Designing a minibinder against a Halobacteriales restriction endonuclease

The target is a restriction endonuclease from Halobacteriales, or possibly one domain of it: MDVVGHADEHFVAVELEWRRADPVNNTAKLLYYVDEGELDDYDRISVFQVFTGYYDLASGGISSKREIAEFVGDVAADSFSQVSFSPVTFGLEPPKRGGEWPEEWEAVAEETVEKIVRRV

The starting design is a 91-residue minibinder: MVRYLTVRGHRVRVEFDPDTNTVRIFDEDDREVASAELRVVSREDDGTVTSLERIEFRLRDGREVTGILFIVFNERTGELDSVRLFVPPNQ

Computed backbone of the complex, before any changes:
Amino acid sequence: MDVVGHADEHFVAVELEWRRADPVNNTAKLLYYVDEGELDDYDRISVFQVFTGYYDLASGGISSKREIAEFVGDVAADSFSQVSFSPVTFGLEPPKRGGEWPEEWEAVAEETVEKIVRRV
Amino acid sequence: MVRYLTVRGHRVRVEFDPDTNTVRIFDEDDREVASAELRVVSREDDGTVTSLERIEFRLRDGREVTGILFIVFNERTGELDSVRLFVPPNQ
């Protein structure tokens, strides 16, 4: 998990999926830990999985890598009443190593943070 | 390697082949109702391998099941540590 917050029996996690080949690993961990009772002390568990434009298809859909990760996250949220799962799009693709970020990246990051904060 | 699960009141038999990382699921009449190659989602230094896949099949009473088959296998010891099928309640 990339960012974790604890407040008033509320566990919040934000997972950043930059170019990862297997983002489903993070939602699989969520499902496993919740099922094992590792998070039973929390009244509310909010998980946000943030996907960059790397996972967008030219055809207008999302990568199968994102699709399976979201399905597992949705199963976790549907199976455990204290769990919420929110996939979030970061509307830019990160540059390759050594490349430059597009000028609008700070605005996109601020927009993304606002989406998450609004839903916590 | 064989495990039995109860799914919505029906017993199913899950056969896991660690050499191919595949599963076959059989209903109460020993009919194969699903098969899949699993995705490895983690490997630990102690030999623990966690795998999963979306599984769809039909129970003997005709109801459809869609869920996640989740398997924990230790490739060092040869032990099948966990077989779970997570089925959302509103499927």

The binder lays its strands across a largely helical face of the target. Binder Val41 touches target Asn25 and Ala28, with a backbone hydrogen bond to Asn25. Binder Arg39, Leu52, Arg54 and Ile68 together cover target Ala28, Ile68, Phe71 and Val72. Binder Phe70 meets target Tyr32, Phe86 meets target Leu31 and Asp35, and Arg84 forms a salt bridge with that aspartate. In a binder loop, Pro88 and Pro89 rest against target Asp78, with Pro88 also reaching Val75.

All structures and binding effects here are computational predictions; none comes from a laboratory measurement. Each variant carries substitutions in the binder and is compared with the incumbent, the best design so far.

1. Does the S42N, F86Y variant outperform the starting design at binding? Prediction: Yes, it outperforms and becomes the incumbent. Binder Tyr86 keeps phenylalanine's contacts with target Leu31 and Asp35, and its hydroxyl allows a new hydrogen bond to Asp35. Binder Asn42 brushes target Lys29, where serine had no steady partner. The hydrogen bond is a plausible source of the gain, though neither substitution is tested alone.

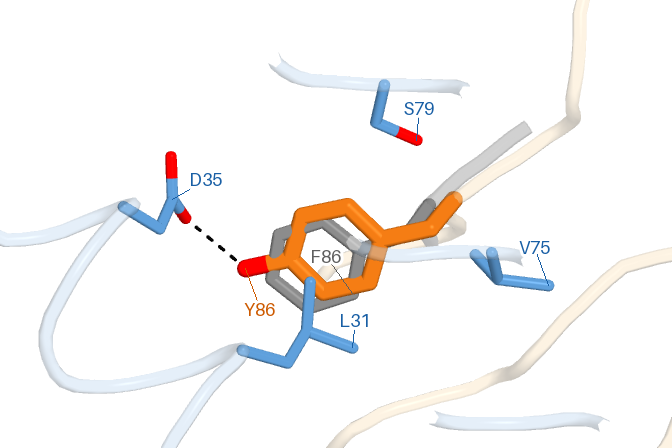
F86Y beside target Leu31, Asp35, Val75 and Ser79, with the old side chain gray, the new one orange and target residues blue. Each close-up shows one of several predicted models, with close polar atoms joined by dashes; the discussion ignores those that don't recur across predictions.

2. Is the N42Y, L52M, R54Q variant a stronger binder? Prediction: No, it is much weaker. In the incumbent, Asn42 grazes target Lys29, Leu52 sits against target Ala28 and Val72, and Arg54 lies along target Ile68 and Phe71. The variant cannot be placed reliably, so its contacts are unknown. Flexible methionine and shorter glutamine may fit this nonpolar patch less well.

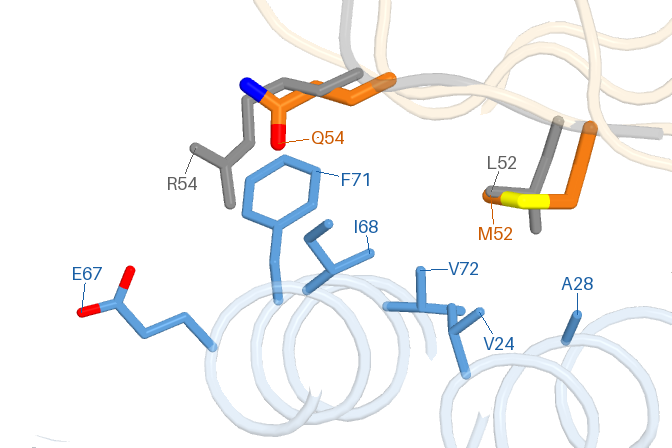
L52M and R54Q near target Ala28, Ile68, Phe71 and Val72.

3. How do D30G and E53D change affinity for the target? Prediction: They probably leave it unchanged, and the incumbent stays. Binder loop position 30 has no steady target contact as aspartate or glycine. Shortening binder Glu53 removes only a glancing touch on target Ile68, which apparently matters little.

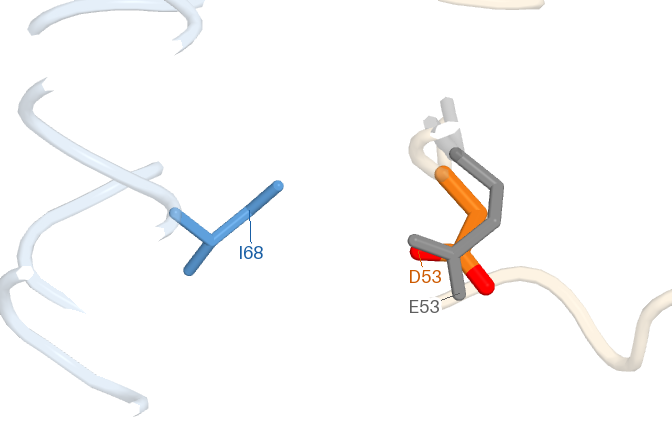
E53D near target Ile68.

4. Does the R39K, V41P, R84D variant outperform the incumbent? Prediction: No, it underperforms badly, with no dependable binding arrangement. Binder Arg39 normally contacts target Ile68, and lysine is shorter. Proline lacks a backbone NH and can disrupt a strand, threatening binder Val41's hydrogen bond to target Asn25. Binder Asp84 puts negative charge where arginine pairs with target Asp35 and Glu36. Any of these could contribute.

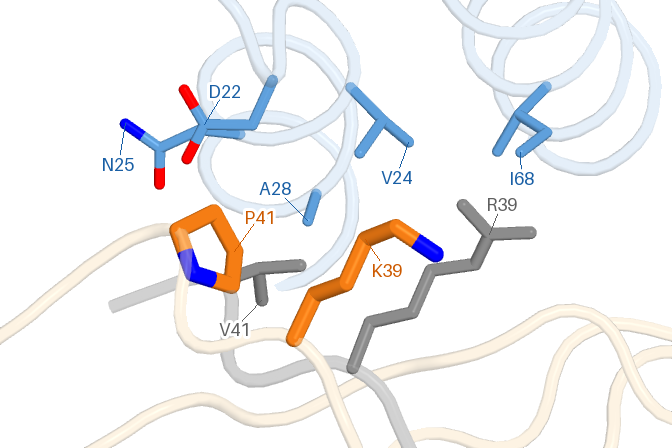
V41P and R39K near target Asn25, Ala28 and Ile68.

5. Is the D27N, V72L variant a stronger binder? Prediction: Yes, stronger, and both substitutions are carried forward. Binder Leu72 touches target Tyr32, as valine does, and its longer side chain may suit the ring better. Binder loop position 27 loses a negative charge but has no steady target partner either way, while Val41 loses its side-on contact with target Asn25. The contacts do not clearly explain the gain.

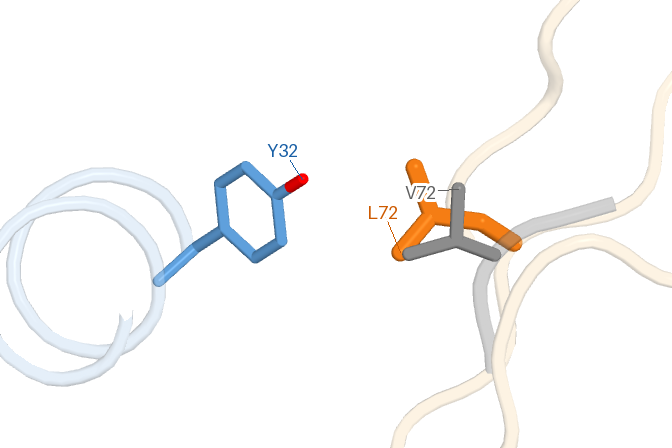
V72L beside target Tyr32.

6. How do L52K and P88W change affinity? Prediction: They probably lower it sharply, and the variant's placement is uncertain. Binder Leu52 now touches target Val24, Ala28 and Val72, a greasy setting that offers lysine's charge no partner. Tryptophan replaces the compact binder Pro88 against target Val75 and Asp78, and may crowd the site or reshape the loop.

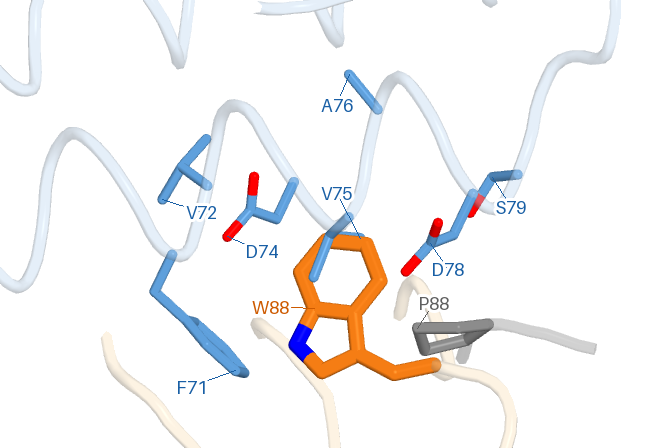
P88W, with the variant laid onto the earlier design's pose, near target Val75, Asp78 and Ser79.

7. Does the R39I, L52V variant outperform the incumbent? Prediction: No, it falls far behind and has no trustworthy bound position. Both new residues are nonpolar but shorter. Isoleucine may not reach target Ile68 as binder Arg39 does, and valine may leave a gap where Leu52 meets target Val24, Ala28 and Val72. Hydrophobicity alone seems insufficient.

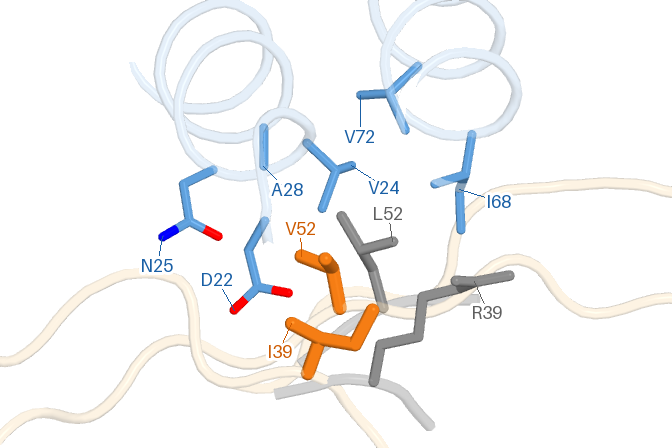
L52V and R39I near target Val24, Ala28, Ile68 and Val72.

8. Is the R39N, G67Q variant a stronger binder? Prediction: No, it is far weaker. Asparagine lacks the long stem that binder Arg39 can lay against target Ile68. Binder Gly67 only skims target Phe71, and glutamine adds a side chain that its strand may not accommodate. With no reliable model of the complex, the cause remains open.

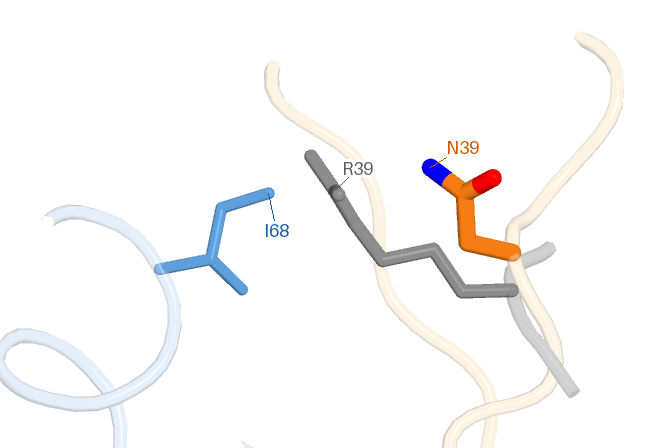
R39N near target Ile68.

9. How do R54Y and V87N change affinity? Prediction: They probably lower it greatly. Binder Arg54 leans on target Phe71, and loop residue Val87 lightly touches target Ser79. Tyrosine could in principle stack with phenylalanine, but no convincing complex emerges. The rigid ring may fit less well than arginine, or asparagine may disturb the loop.

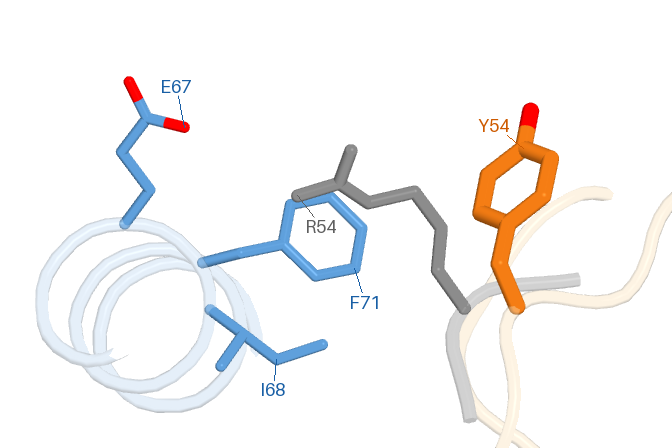
R54Y near target Glu67, Ile68 and Phe71.

10. Does the R39G, R54K variant outperform the incumbent? Prediction: No, it underperforms by a wide margin. Binder Lys54 preserves the contact with target Phe71, whereas Gly39 loses arginine's contact with target Ile68. That points toward position 39, where glycine may also loosen the strand, although lysine could be an imperfect stand-in too.

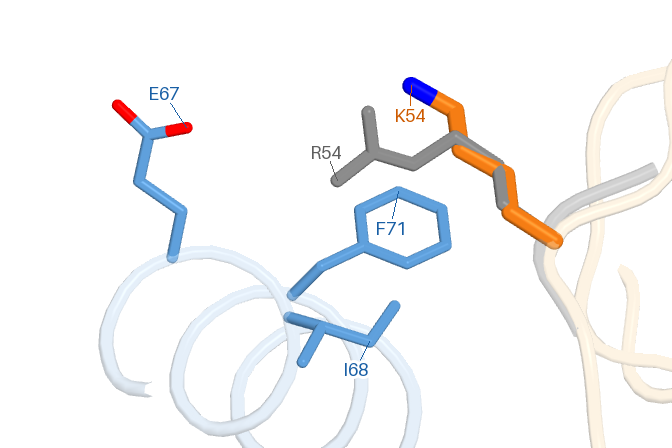
R54K near target Glu67, Ile68 and Phe71.

11. Is the F70A, Y86L variant a stronger binder? Prediction: No, it is much weaker, and where it sits is unclear. Alanine removes most of the side chain that binder Phe70 sets against target Ala28 and Tyr32. Leucine might still meet target Leu31, but cannot reproduce binder Tyr86's hydrogen bond to Asp35. Both losses plausibly count.

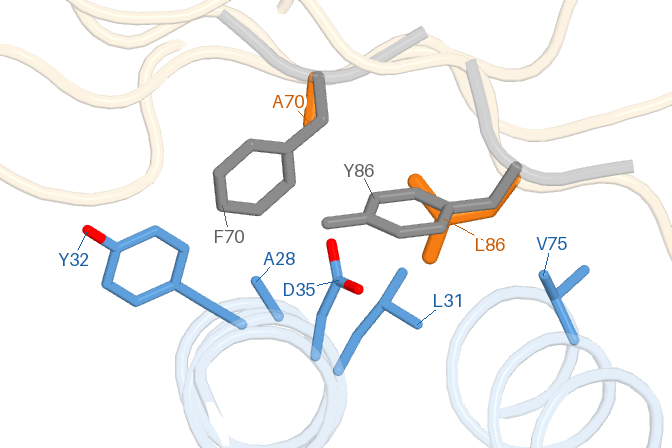
Y86L and F70A, with the variant laid onto the earlier design's pose, near target Ala28, Leu31, Tyr32 and Asp35.

12. How do R39T and L52K change affinity? Prediction: They probably reduce it steeply, leaving no well-defined complex. Threonine has much less reach than binder Arg39 toward target Ile68, and lysine again brings charge to Leu52's place beside target Val24, Ala28 and Val72. Lys52 fares poorly alongside different substitutions, which casts suspicion on it without isolating it.

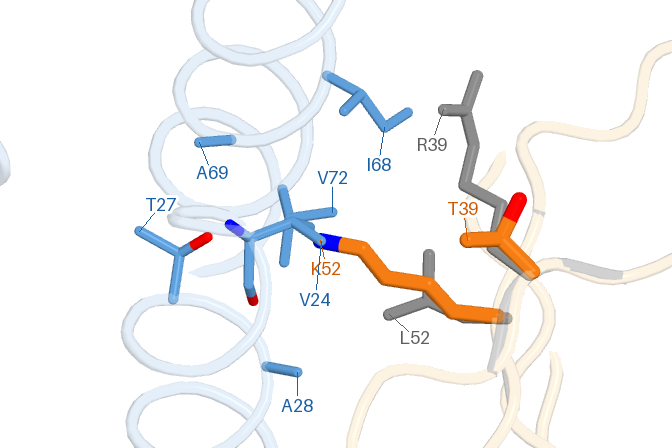
L52K and R39T, with the variant laid onto the earlier design's pose, near target Val24, Ala28, Ile68 and Val72.

13. Does the R39E, L52F, P89Q variant outperform the incumbent? Prediction: No, it does far worse and cannot be positioned with confidence. Glutamate shortens binder residue 39 and reverses its charge beside target Ile68. Phenylalanine may be the wrong shape for Leu52's niche at target Val24, Ala28 and Val72. Glutamine replaces binder Pro89 against target Asp78, and its share in the result is unknown.

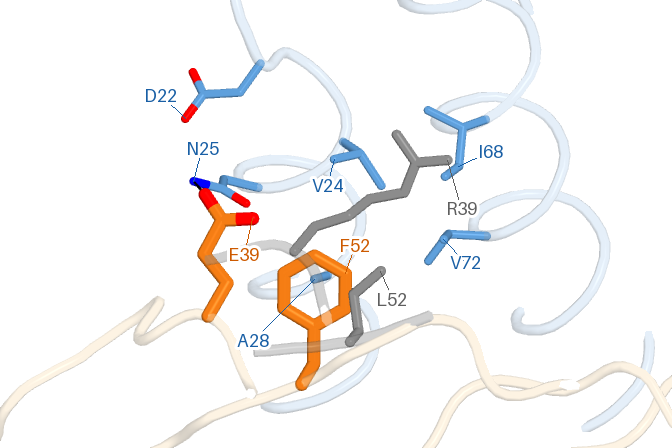
L52F and R39E near target Val24, Ala28, Ile68 and Val72.

14. Is the R54L, Y86W variant a stronger binder? Prediction: No, it is far weaker, with an unresolved binding geometry. Leucine gives up the length and charge of binder Arg54 at target Phe71. Tryptophan is bulkier than binder Tyr86 beside target Leu31, and its ring NH may not replace the hydroxyl's bond to Asp35.

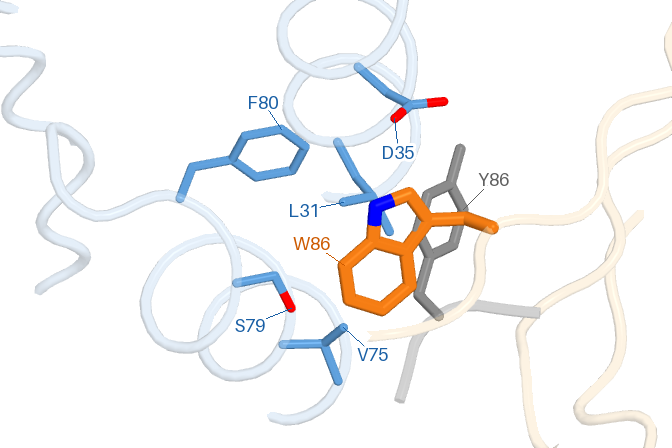
Y86W near target Leu31, Asp35 and Phe80.

15. How do N42Q and L52E change affinity? Prediction: They probably lower it substantially. In the current incumbent, binder Asn42 hydrogen-bonds to target Asn25, and longer glutamine may miss that geometry. Glutamate puts a charge at binder position 52, among nonpolar target Val24, Ala28 and Val72. Burying it is likely costly, but the variant's placement is too doubtful to confirm this.

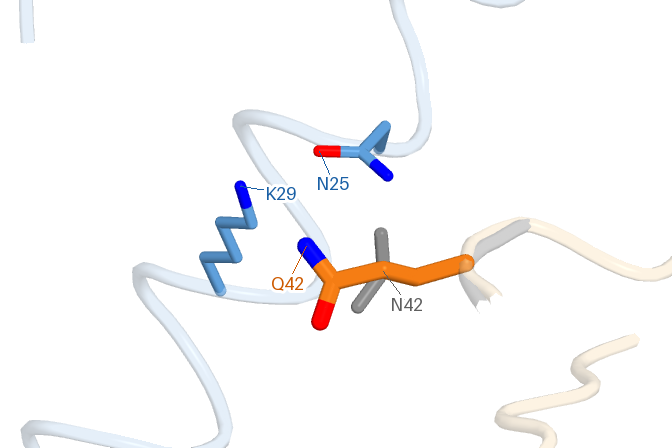
N42Q, with the variant laid onto the earlier design's pose, near target Asn25 and Lys29.

16. Does the I68V, F70L, P89R variant outperform the incumbent? Prediction: Yes, it outperforms, and all three substitutions are kept. Binder Val68 retains target Phe71, Val72 and Val75 and adds Leu31. Binder Leu70 keeps target Tyr32 but releases Ala28. Binder Arg89 maintains proline's contact with target Asp78 and adds hydrogen bonds involving the backbone of each residue. Elsewhere, binder Val41 gains contact with target Asn25 and Ala28, and Arg54 with target Ile68, while Leu52 leaves target Val24. Slightly smaller side chains may let the sheet settle while the loop gains an anchor, but their effects cannot be separated.

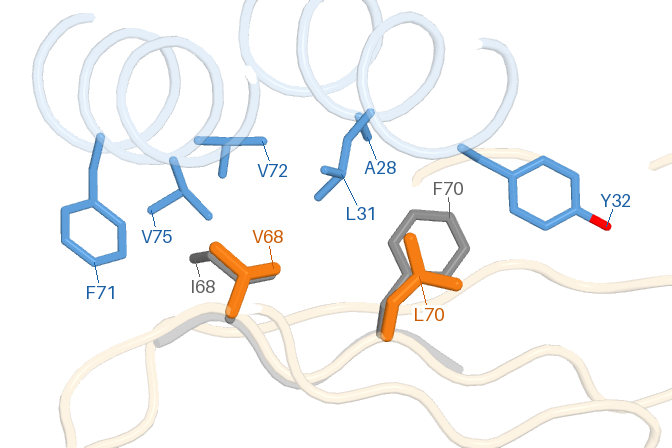
I68V and F70L among target Ala28, Leu31, Tyr32, Phe71, Val72 and Val75.

The best design overall combines D27N, S42N, I68V, F70L, V72L, F86Y and P89R. It has a confidently modelled interface and is predicted to bind far better than the start: MVRYLTVRGHRVRVEFDPDTNTVRIFNEDDREVASAELRVVNREDDGTVTSLERIEFRLRDGREVTGVLLILFNERTGELDSVRLYVPRNQ

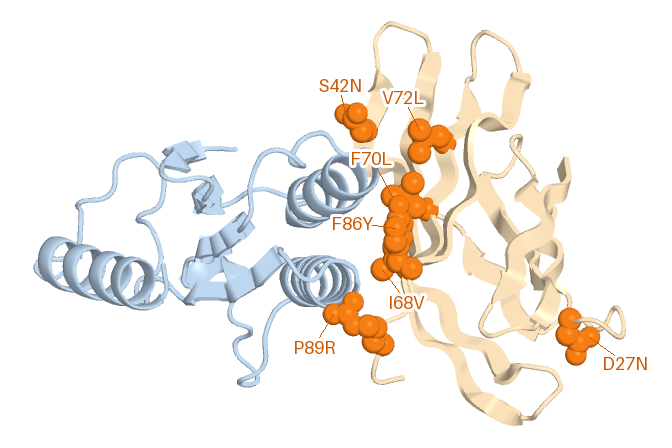
The whole final complex, with the target pale blue, the binder pale orange and side chains that differ from the start as orange spheres.

What does this target want from a binder? The predictions favor well-fitted, medium-sized nonpolar side chains at the center: binder Val41 at target Asn25 and Ala28, Leu52 at Ala28 and Val72, Val68 among Leu31, Phe71, Val72 and Val75, and Leu70 at Tyr32. Leucine also suits binder position 72. Beside these, they favor long arginines at binder positions 39 and 54, lying against target Ile68 and Phe71.

At the target's acidic residues, the predictions favor positive charge and hydrogen-bond donors: binder Arg84 for Asp35 and Glu36, Tyr86 for Asp35 with its ring against Leu31 and Phe80, and Arg89 for Asp78. Compact binder Pro88 covers target Val75 and Asp78.

The predictions argue against replacing binder Arg39, Leu52 or Arg54, and especially against charge at position 52. Proline at 41, tyrosine or glutamine at 42, alanine at 70, aspartate at 84, leucine or tryptophan at 86 and tryptophan at 88 also appear only in variants predicted to bind far worse. Because every substitution comes with others, these preferences remain inferences from combinations.